# Nanobody variants against a Ureaplasma THUMP domain

The starting design is a 119-residue nanobody that sits across a helix of its target, the THUMP domain of a probable tRNA sulfurtransferase from Ureaplasma parvum serovar 3. All structures and binding effects here are computed, not measured.

Target sequence: KQIIDDLKEVYGIAFICIAYQVDKELSEIQLACKEFINDYEQTFKIEARRSDKSFKYNSMEIKQMCAAYLLQNSPLLKVDVHRPQLLINIEIKYDCAIVYGHK

Starting design: EVQLVESGGGVVQPGGSLRLSCAASGFSISGFIMYWYRQAAGIERELIASILPRGVANYVDSVKGRFTISRDNSENTMYLQMNSLRAEDTGLYYCAAFYYTERNAARYWGQGTLVTVSS

Folding the sequences together gives this model.
């Protein structure tokens, strides 16, 4: 957190977020999404896109399965597709998946 | 007006089979991920199987090879075929439906159907 604050002041950066690079496996993607979840009540939304169109699941399926996973494993979490407190982004690339989030 | 109604539970011997049904009304299951959960006495409800709108199924390890989830969107019904039942499979079985799009989300629960595996 302190390093993030310093970077914003030096470089004029509007956002900084943590990103996870994981294997293109649904379970790995779901676990990466969970890393952004806290132990307090919070609303979230998931966005997904695919550079690699050959991935087993389409973007809507990725969103559905990851949202369901989070709700099953984080009882204080709620969906808000319009004004989420946490936006989780998933990008399916040719050699990996990238999961990042910001508030 | 929205309902999920489970049926097919009952008493069965170890090694036996049961087929559960989850009939939906008030909405179409065709866009929903459908789930089966079970709850044994004194334990938290656990997810055991799920099935995507297009029919791709997932299972927890304890039921793989014994249970088969399926859906018939035209009958608006989901099923769970349970084979090789064991005493530890005893519990209340719930269906659930989950819908998530960029505009809407919804989650519905059924009331449960009791499965008892005993000699």

Numbering is sequential along each chain, with no antibody scheme. The binder's CDR1 lies on target helix residues Gln64, Met65 and Ala68. CDR2 meets the target around Tyr57 and Glu61, while CDR3 reaches from the helix to target Ile46, Val79 and Val81. Each mutant is made from the current lead, initially the starting design.

## 1. R54S and R103S

Binder Arg54 forms a salt bridge with target Glu61 and a hydrogen bond to the backbone of target Lys56, while binder Arg103 grazes target Val81 and His82. Once R54S and R103S are in the sequence, predicted affinity is lower. No reliable pose emerges, but serine is probably too short to replace Arg54.

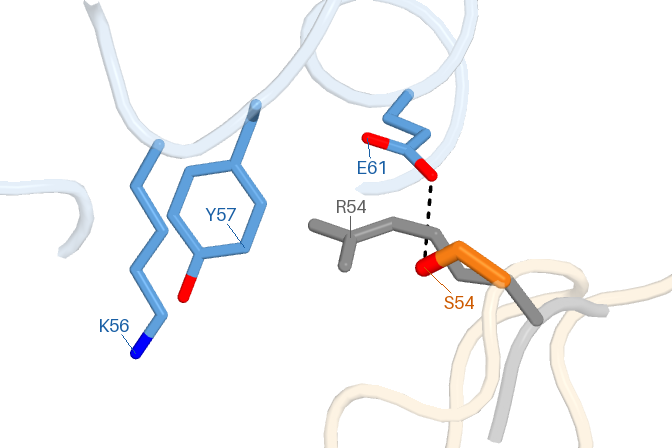
R54S beside target Lys56, Tyr57 and Glu61, with the old side chain gray, the new one orange and target residues blue. Dashes in these pictures mark polar contacts in a single prediction; the text counts only contacts that most of the models share.

## 2. Y35I and V56I

Binder Tyr35 rests on target Ala68, and binder Val56 brushes target Tyr57. Judged against the current lead, this mutant's modelled hold is neither firmer nor looser, and the edits are not kept. Ile35 has no stable contact, Ile56 only skims the target, and CDR3 gains contacts, so losses and gains may cancel.

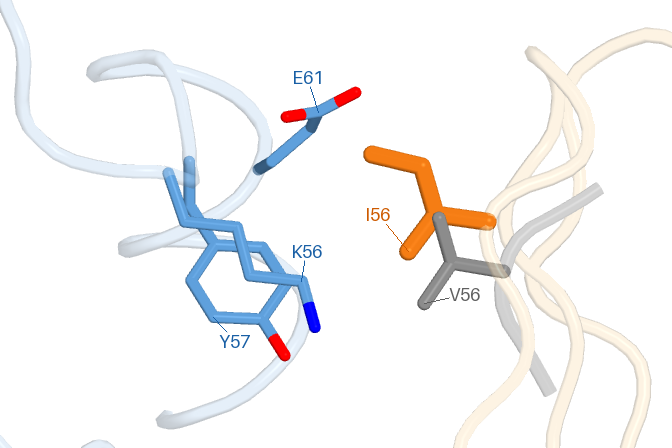
V56I beside target Lys56, Tyr57 and Glu61.

## 3. R54H and R107M

Binder Arg54 pairs with target Glu61, and binder Arg107 lightly touches target Leu71 and Gln72. In terms of predicted binding, these edits are a step backward. The pose is uncertain, though a shorter, mostly neutral histidine would struggle to maintain the salt bridge.

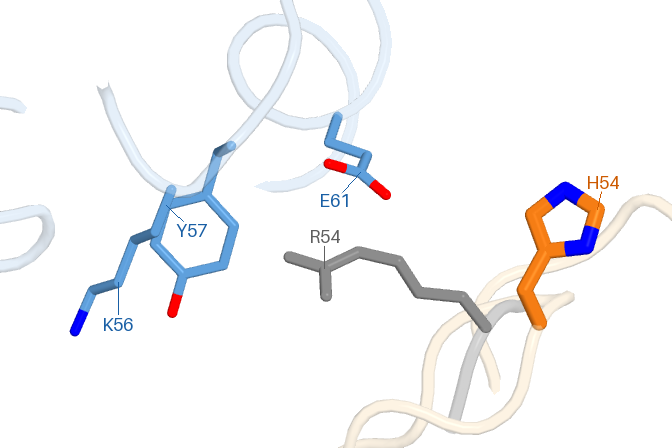
R54H near target Lys56, Tyr57 and Glu61.

## 4. Y35I and E102W

Binder Tyr35 contacts target Ala68, while binder Glu102 skims target Lys45, Lys63 and Val81. With both edits in place, affinity is expected to fall. The new contacts are unresolved. Y35I is tolerated in mutant 2, which casts suspicion on the bulky tryptophan without isolating it.

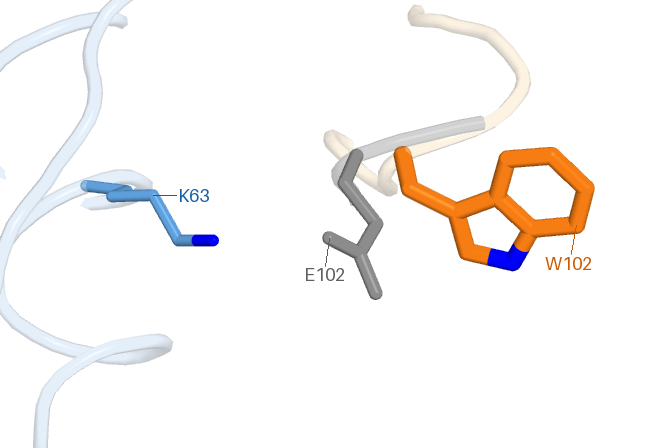
E102W next to target Lys63.

## 5. I33Y and R54D

Binder Ile33 lies against target Gln64 and Met65, and binder Arg54 pairs with target Glu61. This mutant's computed hold is looser than the current lead's. It cannot be placed reliably, but aspartate could repel Glu61, and tyrosine could crowd the helix.

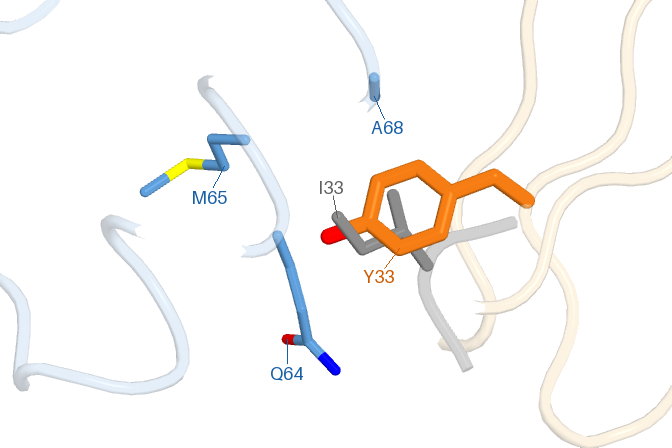
I33Y beside target Gln64, Met65 and Ala68.

## 6. I33Y and R54G

The same binder residues change: Ile33, on the target helix, and Arg54, the partner of target Glu61. For predicted binding, this pair is a setback, and it yields no dependable pose. Glycine is uncharged, so repulsion alone cannot explain both mutants. The missing arginine or the added tyrosine could.

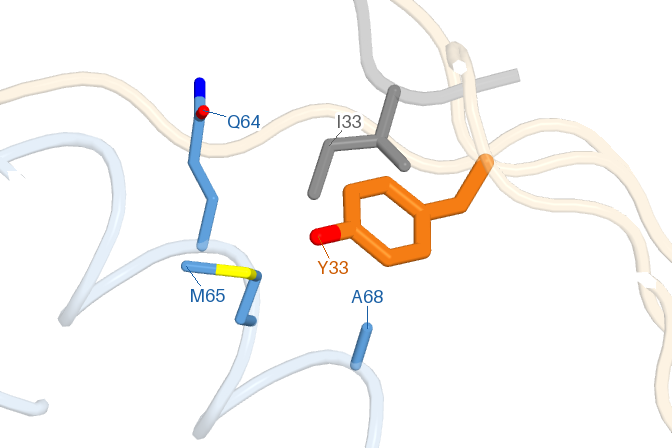
I33Y with target Gln64, Met65 and Ala68.

## 7. A105L

Binder Ala105 sits against target Val79. Once A105L is in the sequence, predicted affinity is essentially unchanged, and alanine stays. Leucine touches the same valine and nothing new, suggesting that its extra bulk goes unused.

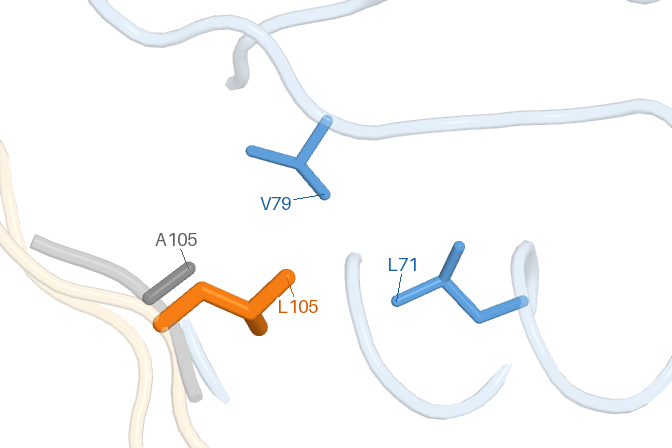
A105L near target Leu71 and Val79.

## 8. R54A and Y100F

Binder Arg54 bridges to target Glu61. Binder Tyr100 hydrogen-bonds to the backbone of target Ile46 and nestles among target Lys63, Gln64, Ala67, Val79 and Val81. Against the current lead, the modelled hold is far looser. The pose is unresolved, but losing both the arginine and the tyrosine hydroxyl plausibly removes two polar anchors.

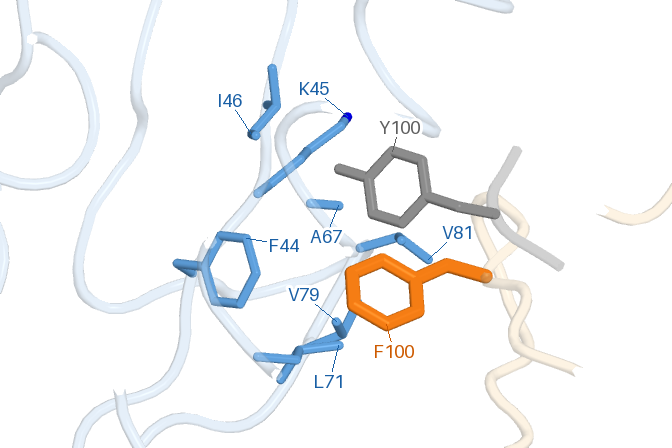
Y100F, laid onto the earlier design's pose, with target residues including Ile46, Ala67, Val79 and Val81.

## 9. Y35R and N104T

Binder Tyr35 covers target Ala68, and binder Asn104 grazes target Val81. In terms of predicted binding, these edits are a large step backward. No trustworthy pose results, though burying a charged arginine against alanine is a likely cost.

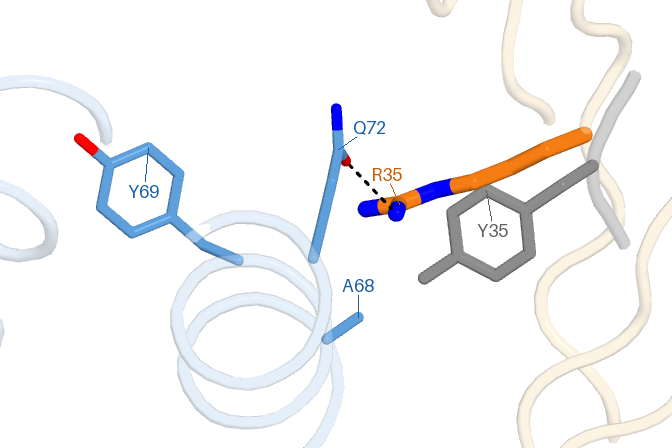
Y35R beside target Ala68, Tyr69 and Gln72.

## 10. L52R and E102W

Binder Leu52 fits against target Tyr57, Glu61 and Met65, while binder Glu102 makes only glancing contacts around target Lys63. With both edits present, computed affinity is far lower. The contacts cannot be read with confidence, and either large side chain might disrupt the fit.

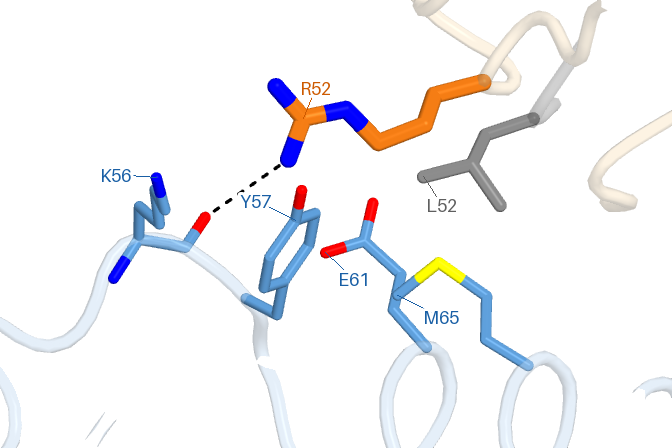
L52R among target Lys56, Tyr57, Glu61 and Met65.

## 11. N58H and E102D

Binder Asn58 has no consistent target contact, and binder Glu102 skims target Lys45, Lys63 and Val81. Judged against the current lead, this mutant's predicted hold is firmer, and both edits are carried forward. His58 lies against target Tyr57 and hydrogen-bonds to it. Asp102 forms a salt bridge with target Lys63, despite the like charge of target Glu47 nearby. Either edit, or both, could supply the gain.

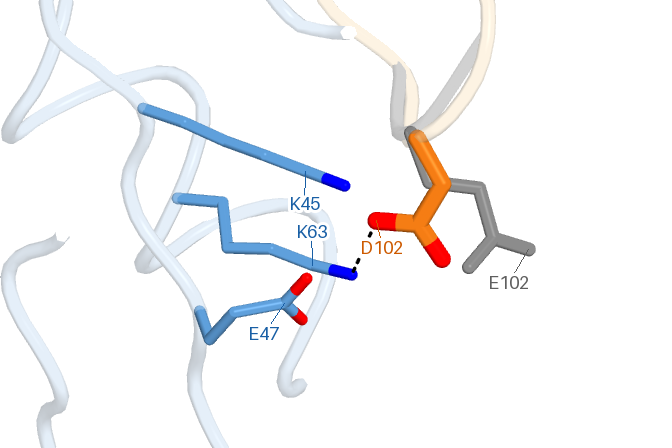
E102D near target Lys45, Glu47 and Lys63.

## 12. Y100W

Binder Tyr100 sits between the target's helix and strands, bonded to the backbone of target Ile46. For modelled binding, Y100W is a major loss. There is no reliable pose, but tryptophan is wider and lacks the hydroxyl, so it probably suits neither the space nor the hydrogen bond.

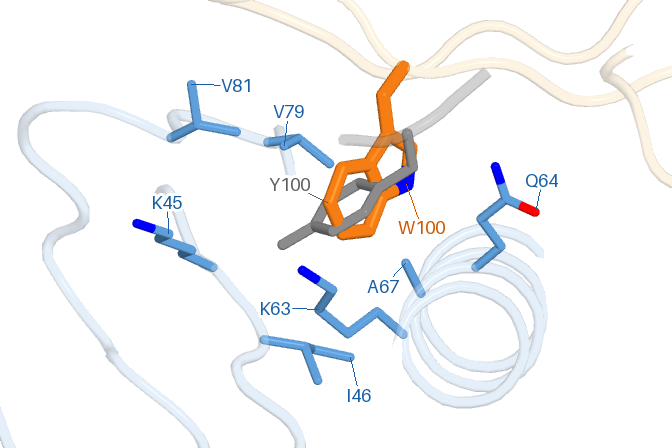
Y100W among target residues including Ile46, Lys63, Ala67 and Val79.

## 13. N104I

Binder Asn104 just reaches target Val81. Once N104I is in the sequence, expected affinity is about the same, and the edit is not kept. Isoleucine makes equally slight contact, suggesting a peripheral position.

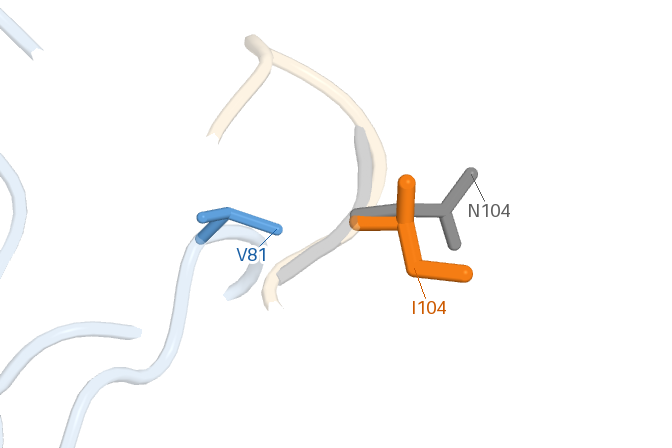
N104I next to target Val81.

## 14. A106P and R107D

In the current lead, binder Ala106 has no lasting target contact, and binder Arg107 rests on target Leu71. This mutant's computed hold is much looser, and its placement is uncertain. Proline may distort CDR3, or the short, acidic aspartate may fail to cover Leu71.

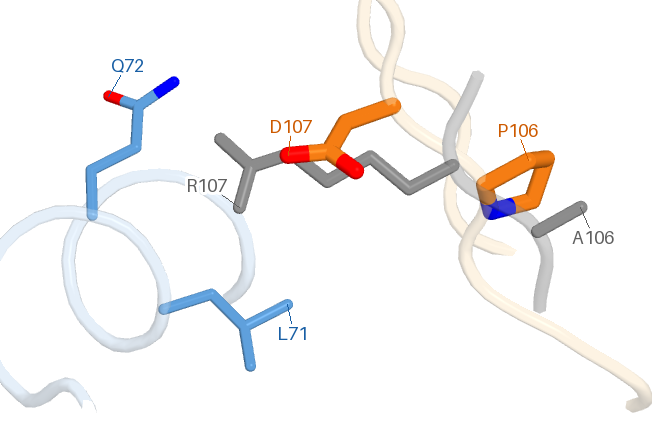
A106P and R107D with target Leu71 and Gln72.

## 15. Y100S and T101M

Binder Tyr100 spans from the target helix to target Ile46, while binder Thr101 brushes target Met60 and Val81. In terms of predicted binding, the pair is a large step backward. Ser100 retains only target Val79, and binder Phe98 shifts from target Gln64, Ala67 and Leu71 to Gln72. Met101 meets target Met60 and Gln64, and binder Arg107 gains hydrogen bonds to the target backbone, but these apparently cannot replace the tyrosine.

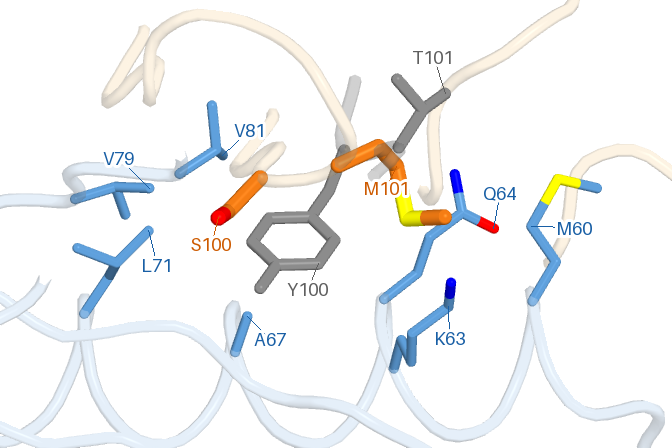
Y100S and T101M with target residues including Met60, Gln64 and Val79.

## 16. L52R

Binder Leu52 contacts target Tyr57, Glu61 and Met65. With L52R as the only edit, predicted affinity is far lower. No pose is dependable, but this patch seems to need a compact, nonpolar side chain, even with Glu61 available as a charge partner.

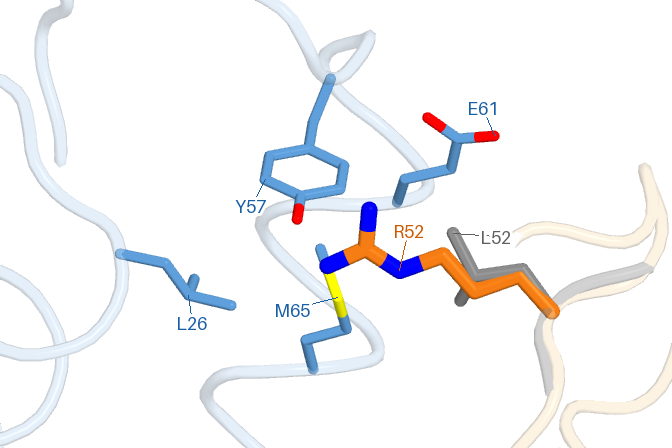
L52R, laid onto the earlier design's pose, with target Leu26, Tyr57, Glu61 and Met65.

## 17. T101D

Binder Thr101 lightly touches target Met60 and Val81. Compared with the current lead, the T101D mutant's modelled hold is firmer, and the edit is carried forward. Asp101 settles against Met60. It forms no salt bridge, so the contacts do not fully explain why an acid helps.

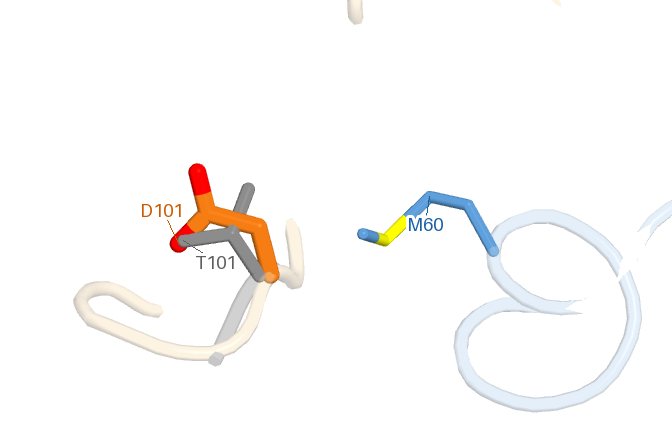
T101D beside target Met60.

## 18. Y35F and V56I

Binder Tyr35 lies on target Ala68, and binder Val56 grazes target Tyr57. In terms of predicted binding, these edits are an improvement, and both join the current lead. Phe35 preserves the Ala68 contact, while Ile56 now packs against Tyr57. The contrast with mutant 2 suggests that a ring at position 35 matters, although the backgrounds differ.

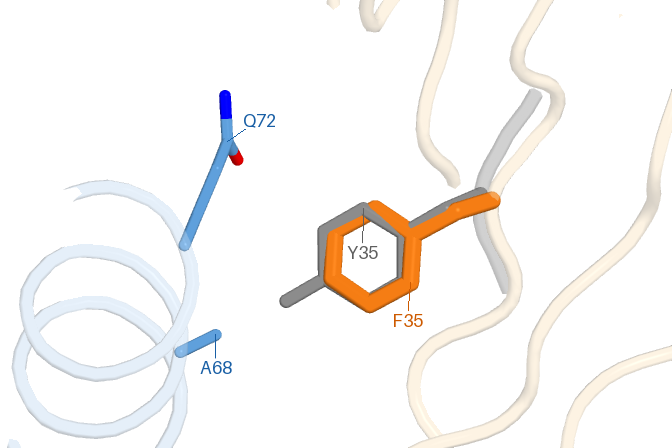
Y35F near target Ala68 and Gln72.

## 19. I33W and D102E

Binder Ile33 rests on target Gln64 and Met65, and binder Asp102 pairs with target Lys63 near target Glu47. Once both edits are in the sequence, computed affinity is far lower. Trp33 additionally reaches target Ala68 and Glu102 keeps the salt bridge, while binder Arg103 loses its backbone hydrogen bond to target His82. These contacts hardly explain so large a drop, though the bigger side chains may strain the fit.

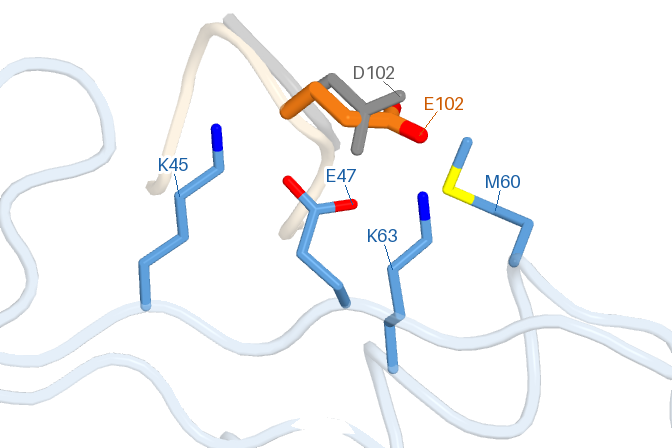
D102E among target Lys45, Glu47, Met60 and Lys63.

## The resulting design

Mutant 18 is the best overall, carrying Y35F, V56I, N58H, T101D and E102D. Its predicted binding is far better than the starting design's, and its interface is modelled with moderate confidence.

Final sequence: EVQLVESGGGVVQPGGSLRLSCAASGFSISGFIMFWYRQAAGIERELIASILPRGIAHYVDSVKGRFTISRDNSENTMYLQMNSLRAEDTGLYYCAAFYYDDRNAARYWGQGTLVTVSS

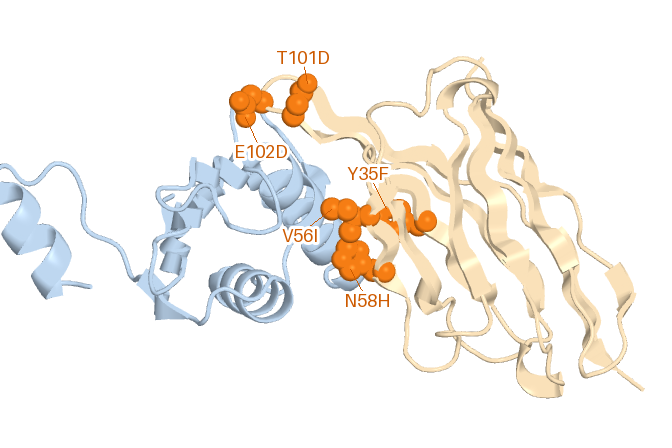
The whole final complex, with the target pale blue, the binder pale orange and side chains that differ from the start as orange spheres.

## What this target wants from a binder

The predictions favor a nonpolar surface over the target helix, made of binder Ile33, Phe35, Leu52 and Phe98, with polar anchors alongside. Single edits most clearly support Leu52 and Tyr100, whose ring lies between helix and strands with a hydrogen bond to the target backbone. Binder Arg54, paired with target Glu61, also appears important, although it is only ever replaced alongside another edit.

Around this core, the models favor binder Ile56 and His58 against target Tyr57, Asp101 against target Met60, and Asp102 opposite target Lys63. Of these, only Asp101 is tested alone. Larger nonpolar side chains at binder positions 104 and 105 bring no predicted benefit.

The predictions argue against arginine at binder position 52 and against replacing Tyr100. With less certainty, because the edits come in pairs, they also disfavor losing Arg54, large aromatics at 33 or 102, arginine at 35, and proline at 106 combined with aspartate at 107.